Q: The target is a bacterial bifunctional deaminase-reductase C-terminal domain-containing protein from unclassified Thermoplasmatales.

Target sequence: MPSRPYIIINVAQSLNGMIAGSMGSRVSISCEEDLKRVDGIRRSVDAILVGANTVINDNPSLTIRGKTGQGPLRIVLDNLLRIPDGSKILDGNVETIIFTSRKDRIIPNARMVVLDEADLQMSNVMEQIYGMGVRRILVEGGRTVINELLTTGLCDEFYVYEGNIIIHDGLPLFQPNKDLRDIVIRKTIIGNGVLYRLDCDKIKGE

Starting nanobody, numbered sequentially: DVQLVESGGGLVQPGGSLRLSCAASESTLSNISMAWYRQGPGEQRELVAVIFTNGNINYADSVKGRFTISRDNAKNMVYLLMSNLRPEDTAVYYCNRIAGEPWGQGTQVTVSS

Predicted structure:
Amino acid sequence: MPSRPYIIINVAQSLNGMIAGSMGSRVSISCEEDLKRVDGIRRSVDAILVGANTVINDNPSLTIRGKTGQGPLRIVLDNLLRIPDGSKILDGNVETIIFTSRKDRIIPNARMVVLDEADLQMSNVMEQIYGMGVRRILVEGGRTVINELLTTGLCDEFYVYEGNIIIHDGLPLFQPNKDLRDIVIRKTIIGNGVLYRLDCDKIKGE
Amino acid sequence: DVQLVESGGGLVQPGGSLRLSCAASESTLSNISMAWYRQGPGEQRELVAVIFTNGNINYADSVKGRFTISRDNAKNMVYLLMSNLRPEDTAVYYCNRIAGEPWGQGTQVTVSS
């Protein structure tokens, strides 16, 4: 029985279901109140995980405002080791761990976990993270990472903030193979948008 | 890289206590999450406890309630206070950063029944 951390997924999307602009460009979706909520989750977890495209497109720091050298572990899934050397997540503020199948490059200010491509499946990655002592993890994106977690049932809490914006020609969060119903457990108005808590089991499609 | 030296091990009776220390040769532990691991005879190294830079602490189920991890960033020290020791706690104990290499020599803890 594989052990894994408690997994919280949090993502912002537009009113029309987009998490990014055209060609994956960054678009500000969250209001200040939602950013404060997310900051609270970041303080409560042991690690924050994102995919490589999120680092490339959004260049997030994944830190806690006002705290230098104190914060959750920063974890990136970067199979092909594509993130730029100048990424904010590589600034040395808090420790960064990169899961990859590439051995041909050393990235300063990060610890690399190099696995064969077959071992980079999400369930194994989460078991490795659990072995590091991580018991609560926040996943902040991107779409590929989130979809893999959902289809494998690796989800304990799932939050979607629907911002008050319609994004032209954007990147959708969801592309299910069938209609899914009765997904929302709770909705809360936050600022000019709505926070949804989604049912991890029903969004998986059973 | 961080050079780490474990100390404080020894021979104790069941129910006894020990305090392990992990010393760094540099002053950089304050922004590094640190962990204690142990390796028993013929076993794989396993996580015992971890302390993250945000102050979060997690324990292996087998030691929860008996062991306490702490850190002193000013002294570049990490500690493991072990109480109510059992024979199955017999192992070489190591400290390291999360997913870190290389490993030090560790410190032997022997709990004789």

A: Every structure and binding effect described here is predicted by computation, not measured.

Q: What does N31D+A99F do?

A: Predicted affinity falls sharply, and no reliable complex emerges. In the parent, the nanobody's Asn31 in CDR1 rests against the target's Gly69, while Ala99 in CDR3 hydrogen-bonds through its backbone to the target's Arg111. Either the new charge or the bulky ring could be responsible.

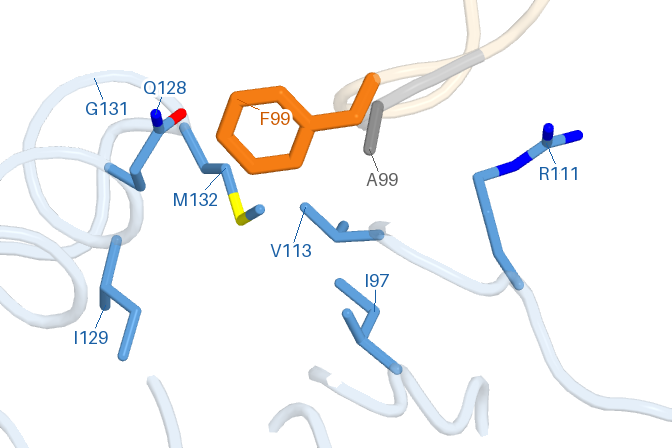
A99F overlaid on the parent's pose near Ile97, Arg111 and Met132, with the old side chain gray, the new one orange and target residues blue. In every panel, a dashed line is a polar contact in that particular model; the text counts only contacts that most of the models share.

Q: What about V50M, in CDR2?

A: It is predicted to diminish binding greatly. Val50 lies against the target's Gly133, and the mutant has no dependable pose. Glycine lets a partner approach the backbone closely, so there may be no room for the longer methionine.

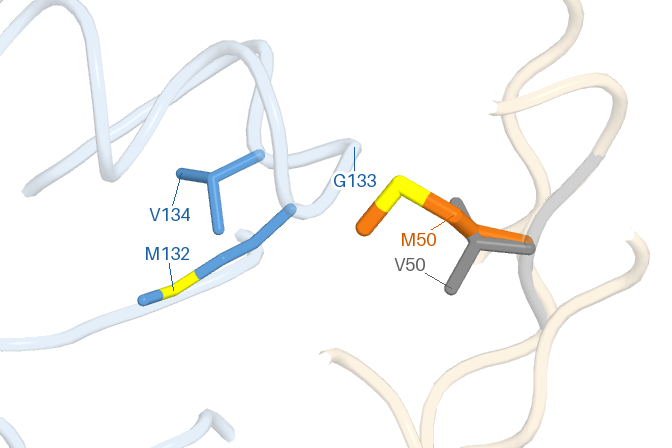
V50M overlaid on the parent's pose, beside the target's Met132, Gly133 and Val134.

Q: How does I32V+G100E fare?

A: Predicted affinity drops steeply, leaving the binding mode uncertain. Ile32 only grazes the target's Glu95, and Gly100 only grazes its Arg111. Such faint contacts do not explain the loss.

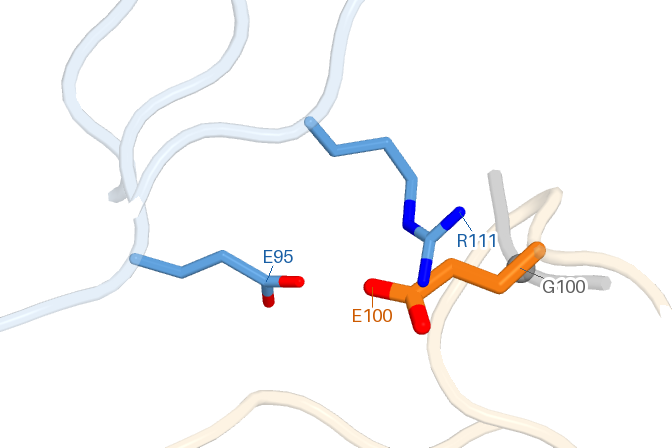
G100E overlaid on the parent's pose, with the target's Glu95 and Arg111.

Q: And T53I+A99P?

A: The pair is predicted to diminish binding severely, with no trustworthy pose. Thr53 in CDR2 hydrogen-bonds to the backbone of the target's Gly71, which isoleucine's side chain cannot do. Proline also constrains the backbone where Ala99 bonds to Arg111. Either might matter.

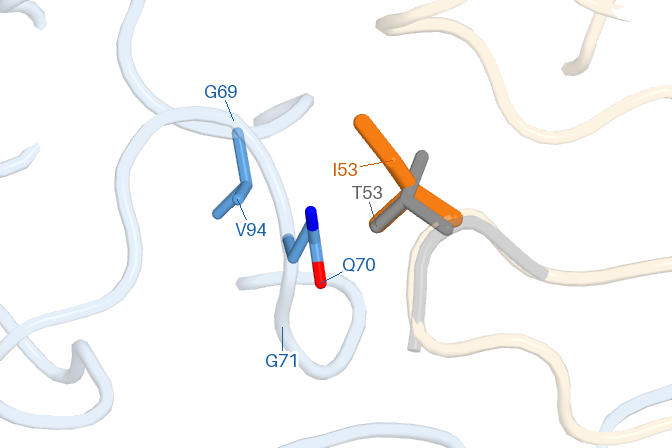
T53I overlaid on the parent's pose, near the target's Gly69, Gln70 and Gly71.

Q: What happens with S33A+A99P?

A: Predicted affinity again falls a long way, and the complex is unresolved. Ser33 in CDR1 has only marginal contact with the target's Glu95. Proline at 99 is shared with the previous mutant, making it a suspect, though it is never tested alone.

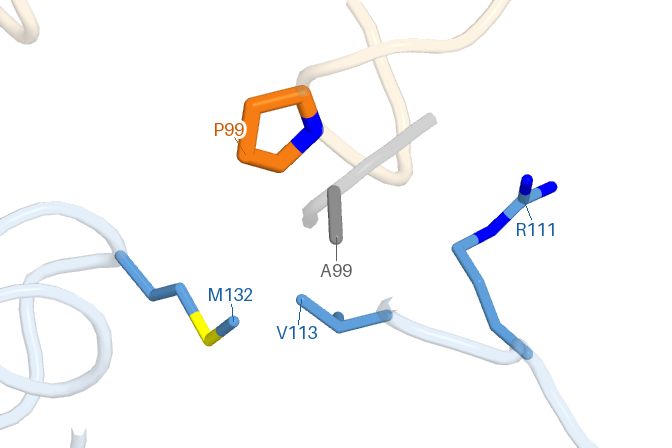
A99P overlaid on the parent's pose, among the target's Arg111, Val113 and Met132.

Q: What is the effect of T53S+R97M?

A: A large fall in predicted affinity, without a credible pose. Serine keeps the hydroxyl that Thr53 offers to Gly71. The nanobody's Arg97, in CDR3, lies against the target's Arg111 despite their like charges. Methionine removes that repulsion, but evidently this is not enough in this pair.

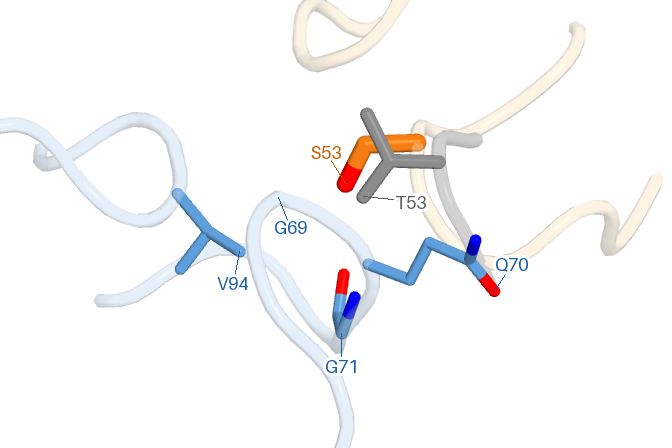
T53S overlaid on the parent's pose, by the target's Gly69, Gly71 and Val94.

Q: How about R97N+A99R?

A: This is predicted to diminish binding heavily, and no convincing complex forms. Asparagine may be too short to preserve Arg97's contact with the target's Arg111, while arginine at 99 brings a new positive charge near that same residue. The two effects cannot be separated.

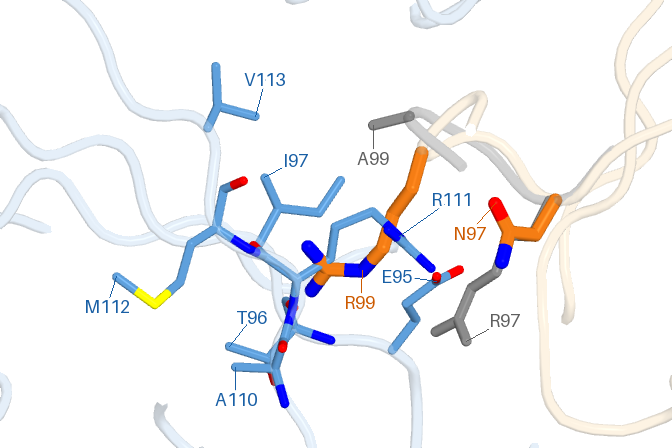
R97N+A99R overlaid on the parent's pose, with the target's Glu95, Ile97 and Arg111.

Q: And R97K+A99G?

A: Predicted affinity falls far below the parent's, with no settled pose. Lysine keeps the charge but lacks arginine's flat guanidinium group, which can stack on another arginine such as the target's Arg111. Glycine may loosen the backbone that bonds to Arg111. Neither is isolated here.

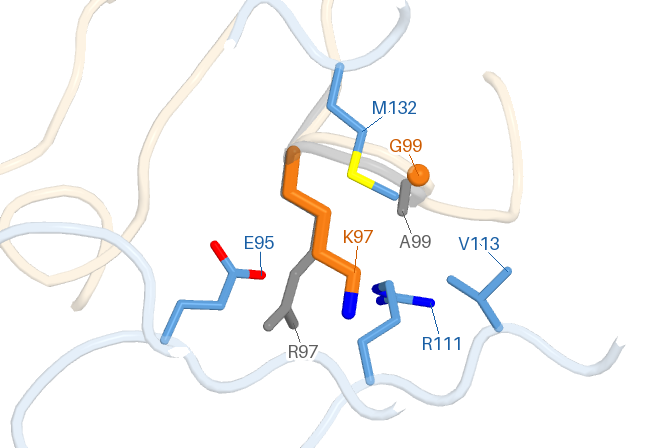
R97K+A99G overlaid on the parent's pose, near the target's Glu95, Arg111 and Met132.

Q: What does N31G+T53S give?

A: Predicted affinity rises, and this mutant becomes the parent. Gly31 gives up asparagine's contact with the target's Gly69 and just brushes Glu95. Ser53 only skims Gly71 and Glu95, without threonine's hydrogen bond. These lighter contacts do not explain the gain, and neither edit can take the credit alone. T53S is at least tolerated here, which casts suspicion on R97M earlier.

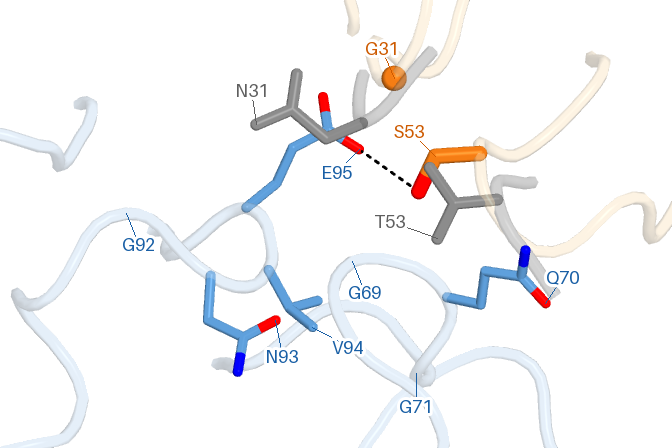
N31G+T53S beside the target's Gly69, Gly71 and Glu95.

Q: What about L29I+I32L, both in CDR1?

A: They are predicted to diminish binding drastically, and the pose becomes unreliable. Leu29 has no lasting target contact and Ile32 hardly reaches the target's Glu95, so the interface offers no explanation. Altered branching might disturb the loop's own packing.

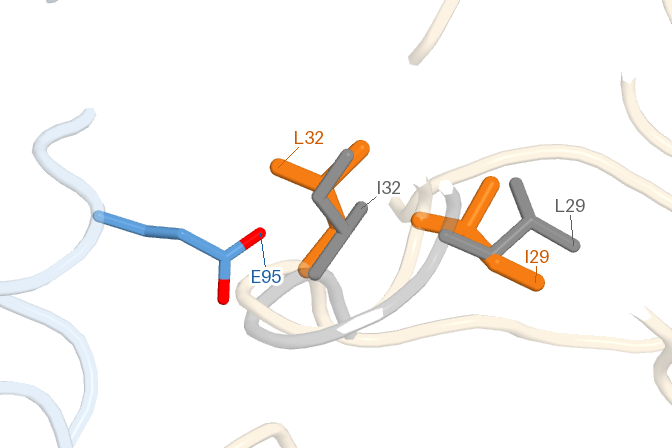
L29I+I32L overlaid on the parent's pose, with the target's Glu95.

Q: How does A99L fare?

A: It is predicted to boost binding, and is carried forward. In this parent, Ala99 only brushes the target's Ile97, Arg111, Val113 and Met132. Leucine settles against Ile97 and Met132, probably covering a hydrophobic patch that alanine leaves underfilled. Elsewhere, the nanobody's Gly31 gains backbone-to-backbone hydrogen bonds with Gly69 and Glu95.

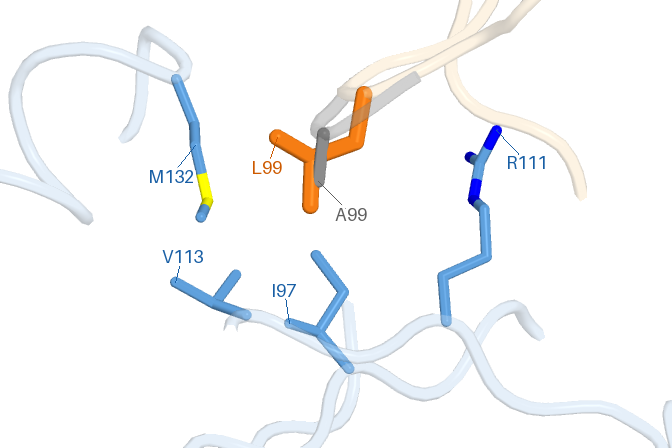
A99L among the target's Ile97, Arg111, Val113 and Met132.

Q: What happens with S33V+E101G?

A: Predicted affinity rises, making this the new parent. Val33 keeps serine's backbone hydrogen bond to the target's Glu95 and adds a nonpolar contact with Leu73. Position 101, in CDR3, has no stable target contact before or after. The nanobody's Asn54 gains a backbone bond to Gly71, Ile98 reaches Leu73, and Leu99 reaches Val113. Valine is the more visible contributor, but E101G could help by reshaping CDR3.

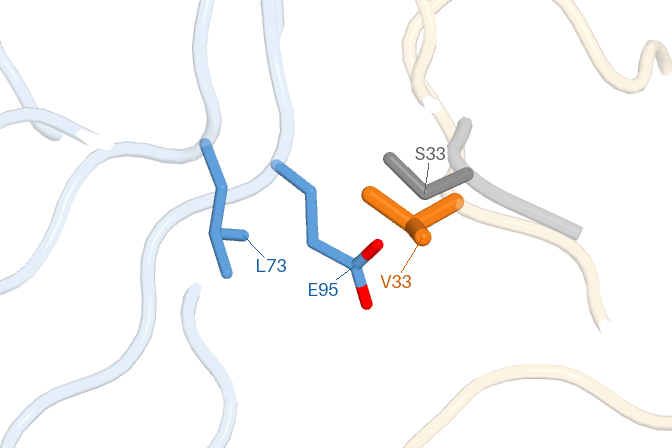
S33V next to the target's Leu73 and Glu95.

Q: And N56Y+N58D, in CDR2?

A: Predicted affinity plunges, and no firm pose remains. Both asparagines hydrogen-bond to the target's Asp46. Asn56 also bonds to the backbone of Val45, while Asn58 bonds to that of Gly133 and leans on Arg135. Tyrosine's bulk or aspartate's charge could each disrupt this network.

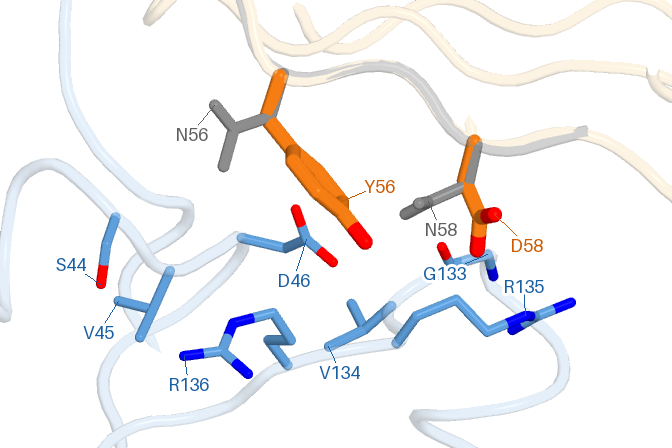
N56Y+N58D overlaid on the parent's pose, facing the target's Val45, Asp46, Gly133 and Arg135.

Q: What does N56D do alone?

A: It is predicted to diminish binding sharply, again without a dependable complex. Aspartate is about the size of asparagine but cannot normally donate a hydrogen bond, and it sets a negative charge beside the target's Asp46. The bonds to Val45 and Asp46 probably depend on the neutral amide.

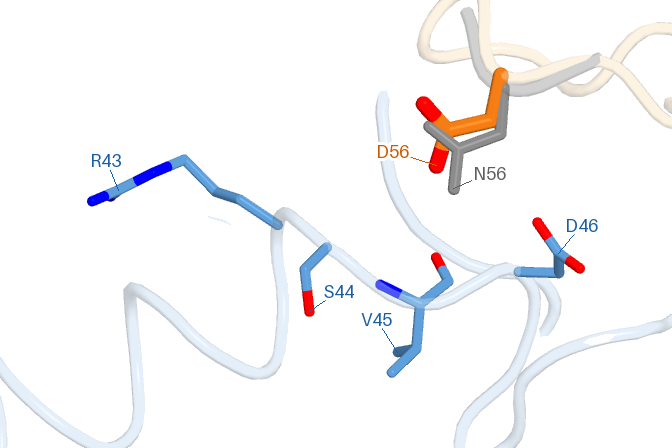
N56D overlaid on the parent's pose, by the target's Ser44, Val45 and Asp46.

Q: How about V33Y?

A: Predicted affinity falls substantially. Tyrosine keeps the backbone bond to the target's Glu95, and both touches Met132 and hydrogen-bonds to its backbone. However, it abandons Leu73, as does the nanobody's Ile98, and Asn54 loses its backbone bond to Gly71. The large ring seems to gain its contacts at the expense of the surrounding fit.

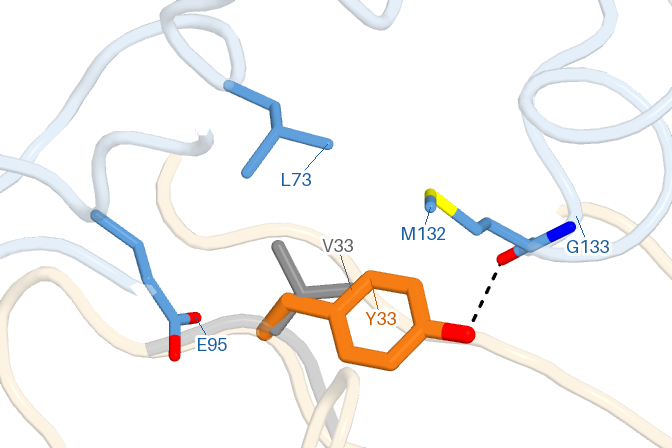
V33Y with the target's Leu73, Glu95 and Met132.

Q: What is the effect of L99I?

A: Predicted affinity is essentially unchanged, so the parent keeps leucine. Isoleucine retains the contacts with the target's Ile97, Val113 and Met132 and the backbone bond to Arg111, and also rests against Arg111. The nanobody's Gly100 gains a backbone bond to Arg111, while Ile98 loses Leu73. The patch appears to accept either branched shape.

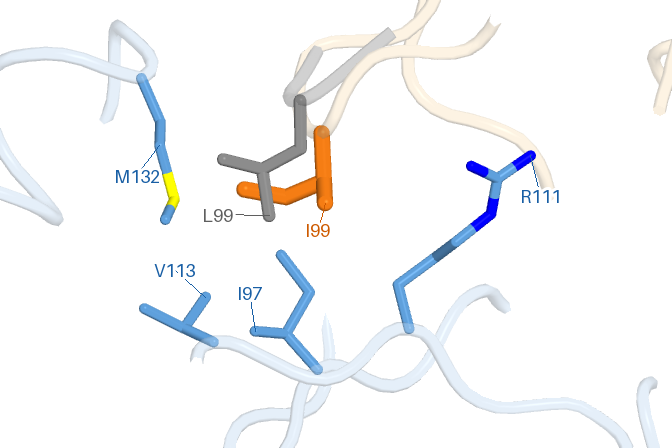
L99I among the target's Ile97, Arg111, Val113 and Met132.

Q: And L99G?

A: This edit is predicted to diminish binding greatly, leaving no credible pose. Glycine has no side chain to cover the target's Ile97, Val113 and Met132, and its flexibility may also undermine the backbone bond to Arg111.

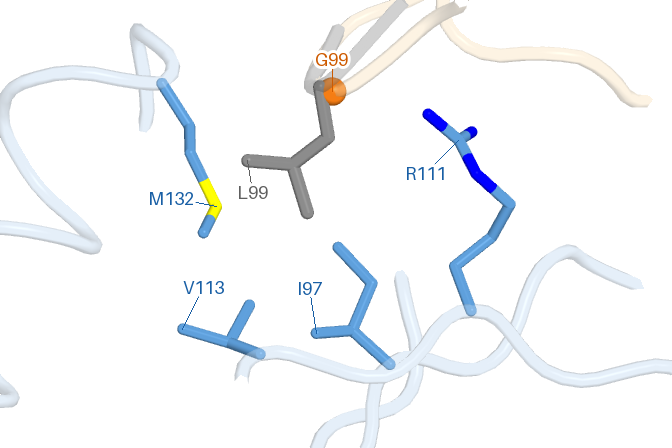
L99G overlaid on the parent's pose, near the target's Ile97, Val113 and Met132.

Q: What does I98W, in CDR3, give?

A: A steep fall in predicted affinity. Tryptophan keeps the contact with the target's Met132 and the backbone bond to Arg111, but trades Leu73 for Ile97. The nanobody's Leu99 loses its own hold on Ile97, and Asn54 loses its backbone bond to Gly71. As with tyrosine at 33, a large ring appears to unsettle the fit.

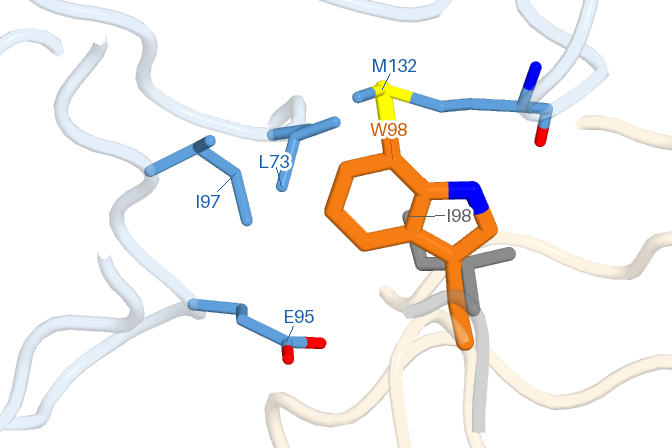
I98W with the target's Leu73, Ile97 and Met132.

Q: Which design is best overall?

A: The one carrying N31G+S33V+T53S+A99L+E101G. Its predicted affinity is far above that of the starting nanobody, and its interface is modelled with confidence.

Its sequence is: DVQLVESGGGLVQPGGSLRLSCAASESTLSGIVMAWYRQGPGEQRELVAVIFSNGNINYADSVKGRFTISRDNAKNMVYLLMSNLRPEDTAVYYCNRILGGPWGQGTQVTVSS

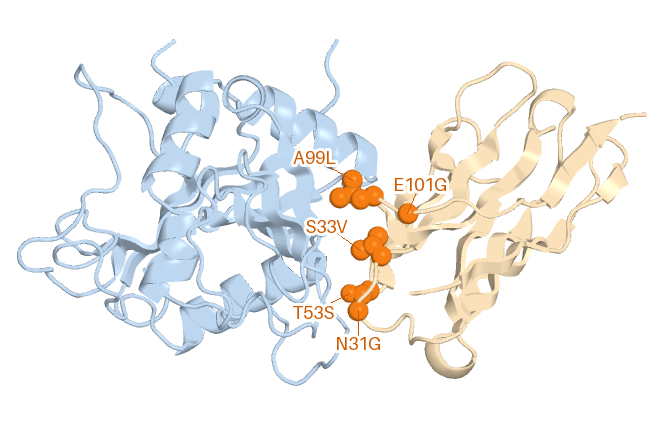
The whole final complex, with the target pale blue, the nanobody pale orange and side chains that differ from the start as orange spheres.

Q: What does this target want from a binder?

A: The predictions favor medium-sized, branched hydrophobic side chains against the target's strand residues Leu73, Ile97 and Val113 and its helical Met132. The nanobody supplies these with Val33, Ile98 and either leucine or isoleucine at 99. The backbones of 98 and 99 also bond to the target's Arg111.

Against the target's loops, they favor small residues and neutral hydrogen bonders. The nanobody's Gly31 bonds backbone to backbone with Gly69 and Glu95, and Ser53 bonds to Gly71 in the final model. Asn54, Asn56 and Asn58 engage Asp46 and the backbones of Val45, Gly71 and Gly133. Val50 sits against Gly133, and Phe52 covers Asp46, Gly133 and Val134. The nanobody's Arg97 ends up in a salt bridge with Glu95, though its replacements are only tested in pairs.

Single edits argue against large aromatic rings at 33 or 98, methionine at 50, a negative charge at 56 and glycine at 99. Paired edits suggest, less firmly, avoiding proline at 99 and leaving Leu29, Ile32 and Asn58 alone.